# Tuning a minibinder for a Clostridium innocuum minor capsid protein

The target, a minor capsid protein from Clostridium innocuum, or possibly one domain of it: MMSPRFLRPHQIAIRYRLGEDDSGKLKEASAIIKYVKVDETYGIKLSKRGITSDDKALITIDCNDFIADKKLVEKVSNAETEFSIHVDDTIVYNDKEYLITSVSNINPLRDKPEFIEIICQ

The starting design, an 81-residue minibinder: QPLDEDLAYEVAEEMGVPPSERDKIVKMVKRYIKEAADELAKYPWFTEKDIKMMAAYILYFLGKISAKELLKIKKILEENQ

Here is the predicted structure of the unmutated complex.
């Protein structure tokens, strides 16, 4: 049984980096990801535990059940059909932009992780 | 019943809760098992294993257990059927 979608009711966009063009200008693309969990109280939870951090949000993706407008890959070869999730990419949620500071692949069994946990600030 | 208590005990052990604090964790786990059962009552094909697995997901997405603890519980539930 995969995690239920009512626990993951949120939609995000990711603005991911593709490198630089010939003039050194950053190239980026965007993808939409549905049925993720966004916890914007993450920074408050860390503070209550006595942890000093600029991290504000935790985003959880069930790798067995999400909908995106592009295919998730480790390294993008075609930005029209593929996206990736890495540190320094930008999450957009509810008109807020968060900078990704950590990406954790949970239980990386063979083909893919079961969950991806994204920490962002 | 006994199956609900067994799951609650396993969660408490995976979280490293000392026996003196076990009752608080067992009460929490039983509450989420009941919430999962109420949600799954809409779908009569779900089993008791599914209810326990849903309770574990609720605990995880609420931040009460880690991803490591969730996956251990999932493995235990899959092996004990």
């Amino acid at each position: 049984m995969m995690s239920p979608r009512f626990l993951r009711p949120h939609q995000i966009a990711i603005r991911y980096r593709l490198g630089e063009d010939d003039s050194g200008k950053l190239k980026e693309a965007s993808a939409i990801i549905k049925y993720v969990k966004v916890d914007e109280t993450y920074g408050i939870k860390l503070s209550k535990r006595g942890i000093t951090s600029d991290d504000k949000a935790l985003i959880t993706i069930d790798c067995n059940d999400f909908i995106a407008d592009k295919k998730l890959v480790e390294k993008v070869s075609n930005a029209e059909t593929e996206f990736s999730i890495h540190v320094d990419d930008t999450i957009v949620y509810n008109d807020k932009e968060y900078l990704i500071t950590s990406v954790s692949n949970i239980n990386p069994l063979r083909d893919k992780p079961e969950f991806i946990e994204i920490i962002c600030q | 019943q006994p199956l609900d208590e067994d799951l609650a005990y396993e969660v408490a052990e995976e979280m490293g809760v000392p026996p003196s604090e076990r009752d608080k964790i067992v009460k929490m786990v039983k509450r989420y098992i009941k919430e999962a059962a109420d949600e799954l009552a809409k779908y009569p094909w779900f089993t008791e294993k599914d209810i326990k697995m849903m309770a574990a997901y609720i605990l995880y997405f609420l931040g009460k257990i880690s991803a490591k603890e969730l996956l251990k519980i999932k493995k235990i539930l899959e092996e004990n059927q």

The site combined the target's N-terminal segment, Met1 to Arg8, with strand residues including Lys37, Thr60, Ile106, Glu114, Phe115 and Glu117. The binder's third helix met the N-terminal segment and reached onto the strands, while its fourth lay against target Ile106, Asn107, Glu114 and Phe115.

All structures and outcomes here were computed rather than measured, with each change judged by how favorable its predicted interface looked.

## 1. M54F/Y57K

With M54F/Y57K, the binder was predicted to bind far more weakly than the starting design. Binder Met54 had rested against target Met1, Pro4 and Phe6. Binder Tyr57 had hydrogen-bonded to the backbone of target Met1 and touched Met2, Ser3, Pro4 and Phe115. The variant could not be placed reliably, and either the bulkier residue at 54 or the lost ring at 57 could have been responsible.

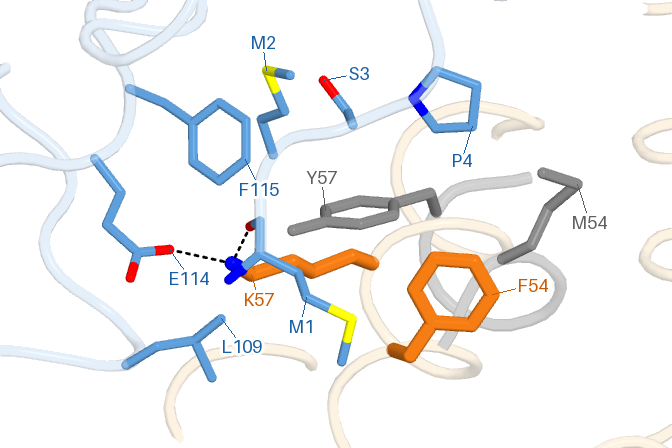
M54F/Y57K beside target Met1, Met2, Ser3, Pro4 and Phe115, with old side chains gray, new ones orange and target residues blue. In every panel, a dashed line is a polar contact in that particular model; only those that persist from model to model count as bonds in the text.

## 2. Y57M

Y57M alone also ranked far lower, leaving the starting design as the running best. Again, no dependable binding geometry emerged. Methionine is hydrophobic but has neither a flat ring nor a hydroxyl, suggesting that nonpolar bulk alone was not enough beside the target's N-terminus.

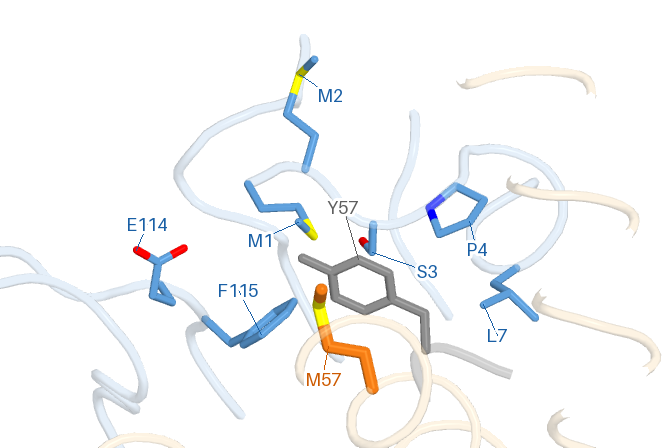
Y57M with target Met1 to Pro4 and Phe115.

## 3. A36N

A36N was expected to enhance affinity and became the running best. Ala36, in the binder's second helix, had made no consistent contact, whereas the longer asparagine reached target Phe6. Binder Leu40 also gained contact with that ring, and binder Tyr32 with target Leu7. The benefit probably came from drawing this helix into the interface.

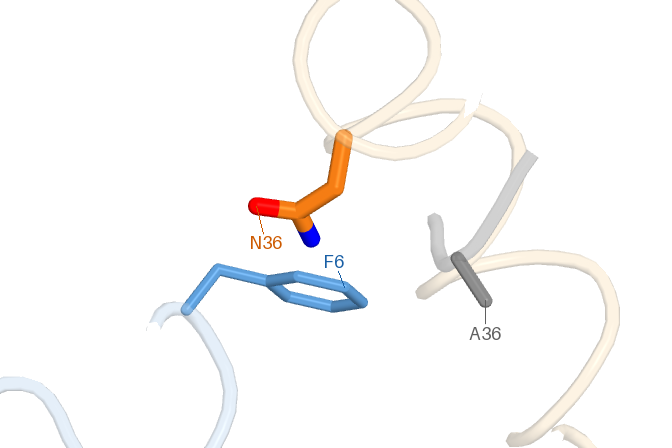
A36N near target Phe6, with the old binder laid onto the new pose.

## 4. Y60F/L62Q

The predicted effect of Y60F/L62Q was strongly negative. Binder Tyr60 had lain against target Thr60 and Phe115 and hydrogen-bonded to Glu117, a bond that phenylalanine's side chain cannot make. Binder Leu62 had formed a backbone hydrogen bond to target Lys45. The variant's placement was too uncertain to show what replaced these contacts.

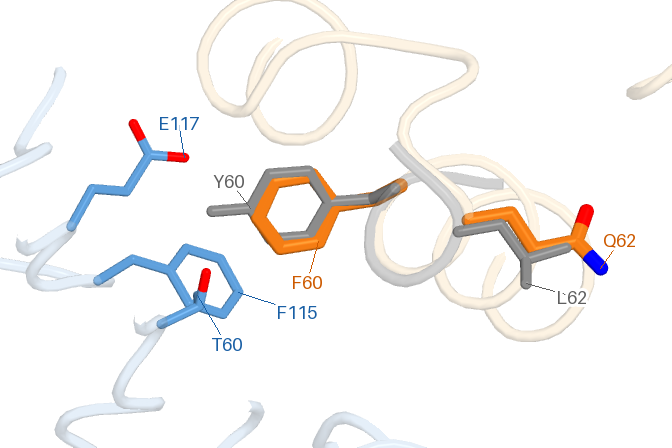
Y60F/L62Q with target Thr60, Phe115 and Glu117.

## 5. A55M/L62Q

A55M/L62Q ranked higher, and both substitutions were carried forward. Binder position 55 had no regular target contact before or after, and Gln62 only grazed target Lys45, so the contacts did not explain the gain. Glutamine was evidently acceptable at 62, which cast suspicion on Y60F in the previous variant.

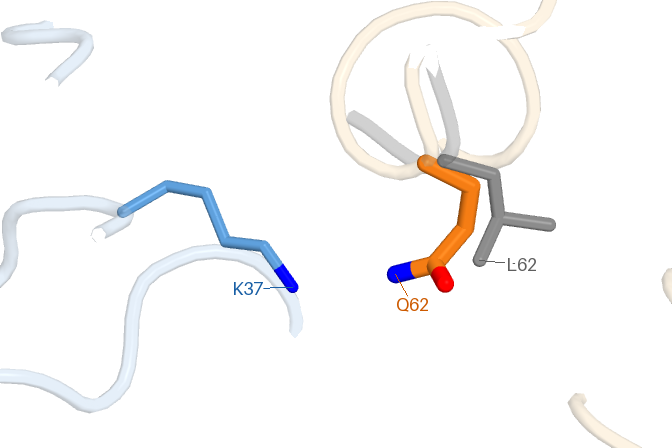
L62Q near target Lys37.

## 6. P2K/E13K

P2K/E13K was predicted to bind more tightly and became the running best. Neither binder position, in the opening loop and first helix, held a lasting target contact before or after. The pair made the binder more positively charged, but the reason for the improvement remained unclear.

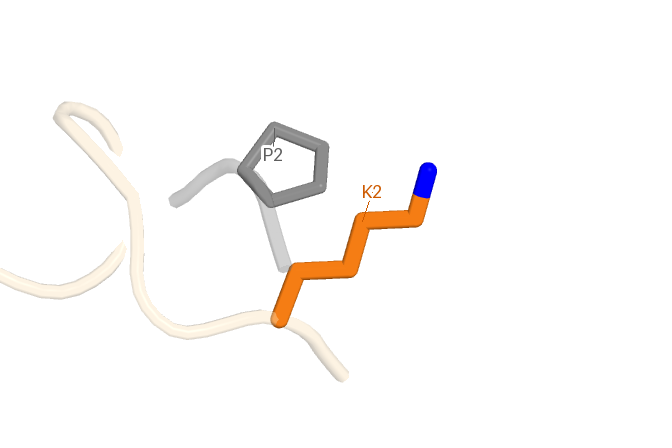
P2K, with the old binder laid onto the new pose and no target residue close enough to draw.

## 7. Y32F

Y32F was expected to enhance affinity further and was kept. Binder Phe32 touched target Phe6 and Leu7, just as tyrosine had. Both partners are nonpolar, so shedding the hydroxyl plausibly suited the patch while preserving the ring's fit.

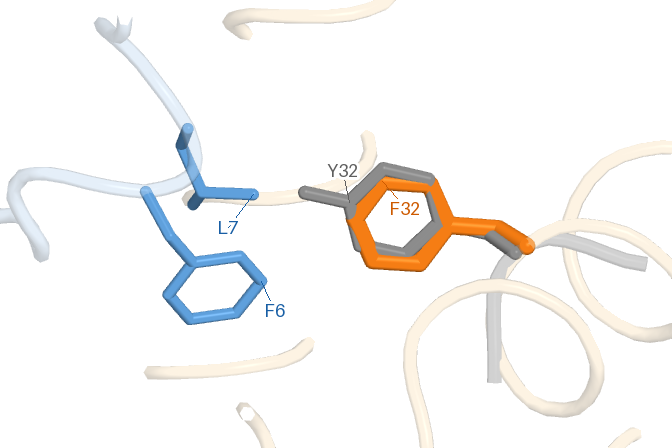
Y32F against target Phe6 and Leu7.

## 8. F32I/M54V

F32I/M54V ranked lower than the running best. Binder Ile32 only brushed target Phe6 and Leu7, while Val54 kept target Met1 and Pro4 but lost Phe6. Binder Phe46 gained target Met1, but binder Tyr43 lost Pro4 and Phe6. The two smaller, branched side chains seemed to leave Phe6 poorly covered, though their effects could not be separated.

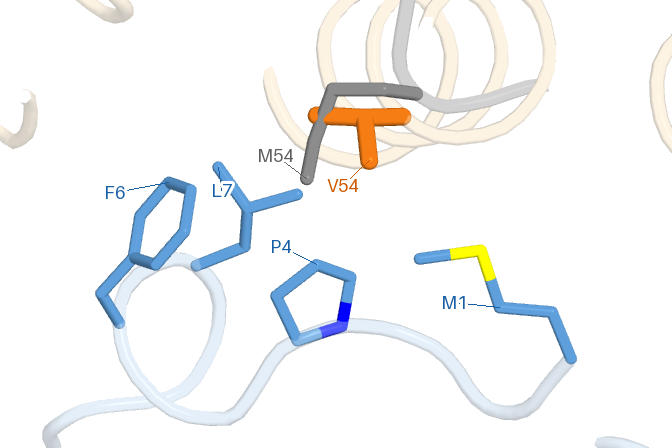
M54V with target Met1, Pro4, Phe6 and Leu7.

## 9. F61Y/L71I

F61Y/L71I left predicted affinity about the same and was not adopted. Binder Tyr61 retained phenylalanine's contacts with target Ser3, Leu7, Arg8, Lys37 and Thr60, adding a hydrogen bond to Ser3. Binder Leu71 had leaned on target Glu114, whereas isoleucine made only glancing contact with it and Ile106.

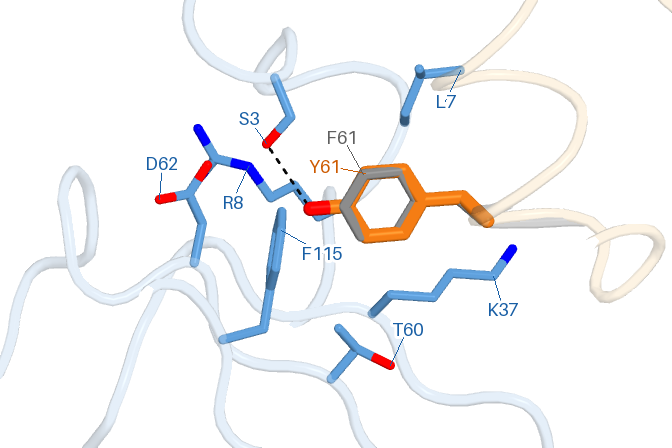
F61Y among target Ser3, Leu7, Arg8, Lys37 and Thr60.

## 10. F61Y

On its own, F61Y again ranked about level, so the binder kept Phe61. The hydrogen bond to target Ser3 reappeared, perhaps only repaying the cost of taking a hydroxyl out of water. The matching results suggested that L71I had also been roughly neutral.

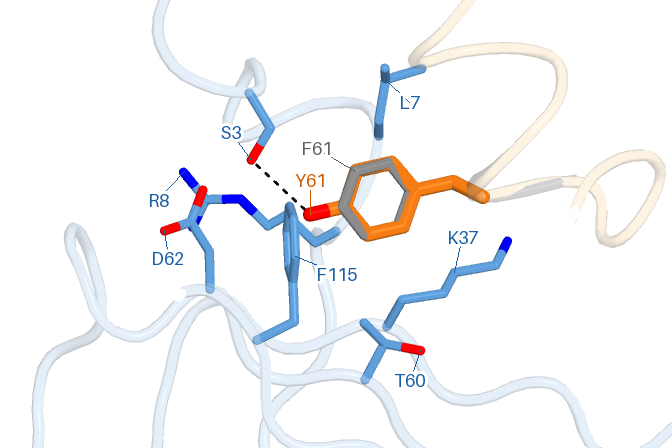
F61Y alone, with target Ser3, Leu7, Arg8, Lys37 and Thr60.

## 11. F32W

F32W was expected to reduce affinity sharply. Binder Trp32 touched target Met1, Pro4 and Phe6 instead of Phe6 and Leu7, and binder Asn36, Glu39 and Leu40 all lost target Phe6. The larger ring system apparently could not fit without displacing the second helix.

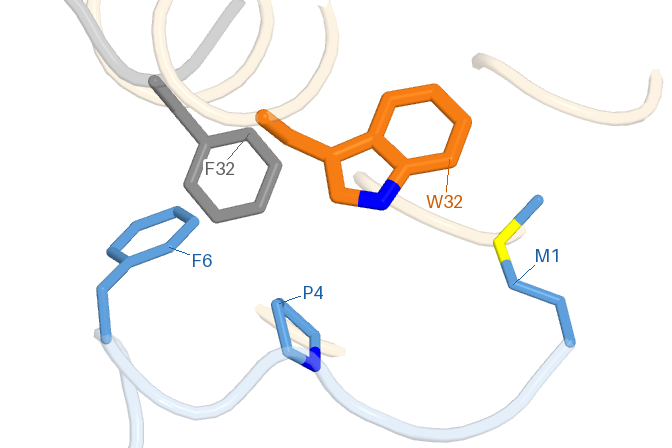
F32W with target Met1, Pro4 and Phe6, the old binder laid onto the new pose.

## 12. Y60F/G63I

Y60F/G63I ranked far below the running best. Its binding mode was unresolved. Binder position 60 again lacked the hydroxyl that had bonded to target Glu117, but that was not the only suspect. Binder Gly63 sat in a loop, just within reach of target Lys45, and isoleucine may have strained the turn.

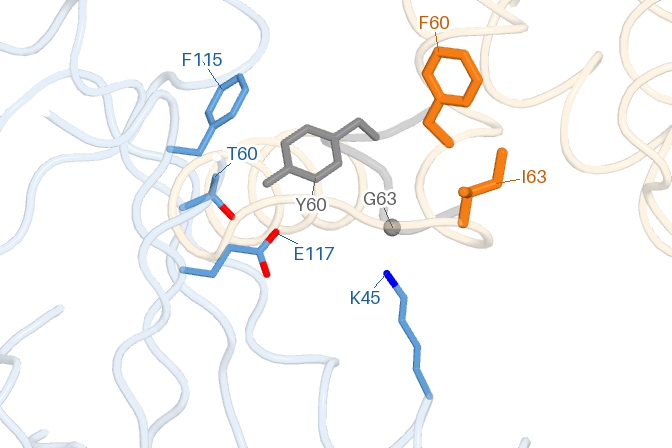
Y60F/G63I with target Lys45, Thr60, Phe115 and Glu117, the variant laid onto the earlier design's pose.

## 13. E39I/A67M

For E39I/A67M, the predicted effect was large and negative. Binder Met67 kept alanine's contact with target Ile106 and added Phe115 and Glu117, but Ile39 lost glutamate's contact with target Phe6. Binder Phe32 and Asn36 also left Phe6, and Phe32 left target Leu7. New contacts elsewhere, including a hydrogen bond from binder Tyr60 to target Thr60, apparently could not compensate.

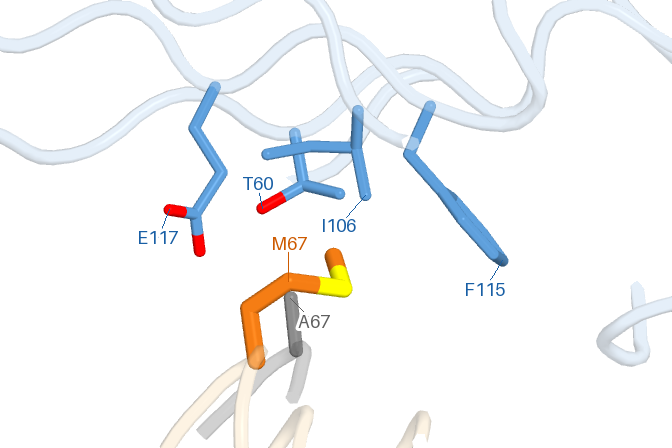
A67M with target Thr60, Ile106, Phe115 and Glu117.

## 14. M53L/F61S

M53L/F61S was predicted to bind much more weakly. The variant found no trustworthy position on the target. Binder Met53 had only skimmed target Met1, whereas Phe61 had bridged the target's N-terminal segment and strands. Shrinking that ring to serine was the likelier cause, though it was not tested alone.

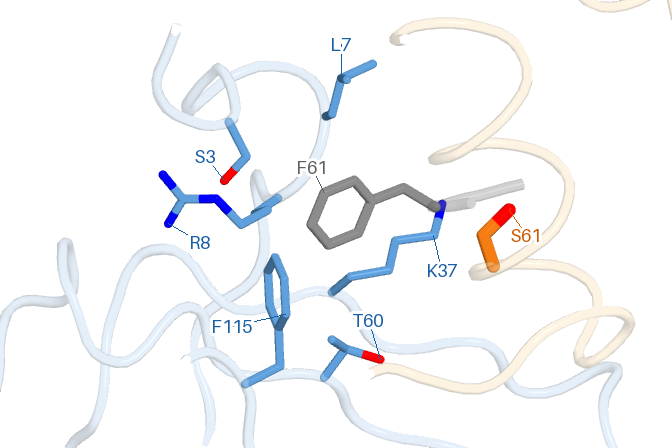
F61S with target Ser3, Leu7, Arg8, Lys37 and Thr60, the variant laid onto the earlier design's pose.

## 15. E39V/M54Q

E39V/M54Q ranked much lower. Neither new side chain held its predecessor's contact with target Phe6, although binder Gln54 still met target Met1 and Pro4. Binder Asn36 and Leu40 lost Phe6 too, and Phe32 lost target Leu7. Added contacts with target Phe115 and Ile106 suggested a shift toward the strands at the second helix's expense.

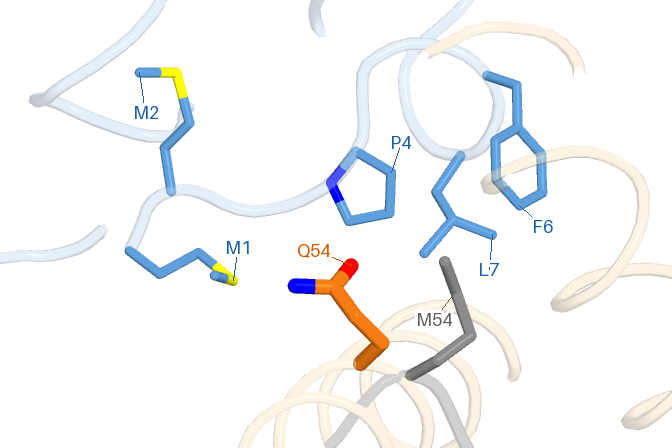
M54Q with target Met1, Pro4, Phe6 and Leu7.

## 16. Y43F/D50V

Y43F/D50V was expected to reduce affinity and was set aside. Binder Tyr43, in a loop, had covered target Pro4 and Phe6, but phenylalanine made no persistent contact. Binder position 50 remained at the fringe of target Met1. Binder Phe32 traded target Leu7 for Met1 and Pro4, while Asn36 and Glu39 lost target Phe6, a rearrangement that either substitution might have caused.

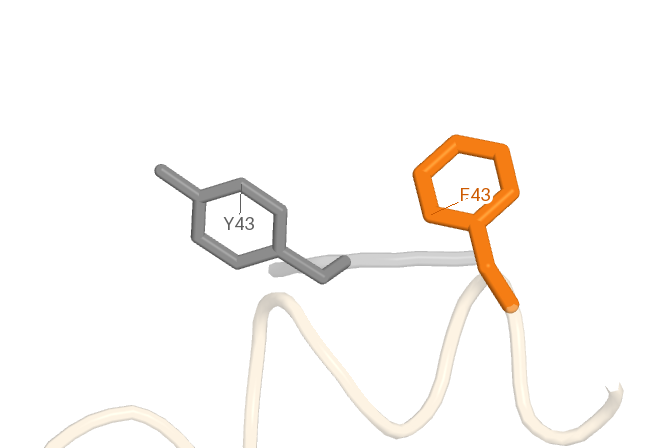
Y43F, with the old binder laid onto the new pose and no target residue close enough to draw.

## The final design

The best design came from variant 7 and carried P2K/E13K/Y32F/A36N/A55M/L62Q. It ranked far above the start, and its interface was predicted with confidence.

Its sequence: QKLDEDLAYEVAKEMGVPPSERDKIVKMVKRFIKENADELAKYPWFTEKDIKMMMAYILYFQGKISAKELLKIKKILEENQ

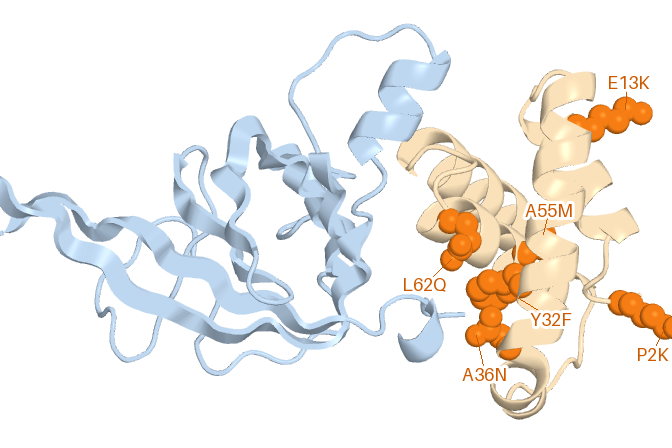
The final complex, with the target pale blue, the binder pale orange and side chains that differ from the start as orange spheres.

## What this target wants

The predictions favored a binder that surrounds target Phe6, using Phe32, Asn36, Glu39, Leu40, Tyr43 and Met54, with Phe32 and Ile58 covering neighboring target Leu7. Phenylalanine suited position 32 better than tyrosine or tryptophan. Every variant that lost contacts with Phe6 ranked lower, even when it gained others.

Along the binder's third helix, they favored three aromatics: Tyr57 against the target's N-terminus, phenylalanine or tyrosine at 61 between that segment and the strands, and probably Tyr60, with its hydrogen bond to target Glu117. In the fourth helix, Ala67, Leu70 and Leu71 met target Ile106, Phe115 and Glu114, and Lys74 formed a salt bridge with Glu114, though none was tested alone.

The clearest changes to avoid were enlarging the ring at binder position 32 and removing the one at 57. On the weaker evidence of paired substitutions, the predictions also discouraged branched nonpolar residues at 39, replacing Met54, dropping the hydroxyls at 43 and 60, and shrinking 61.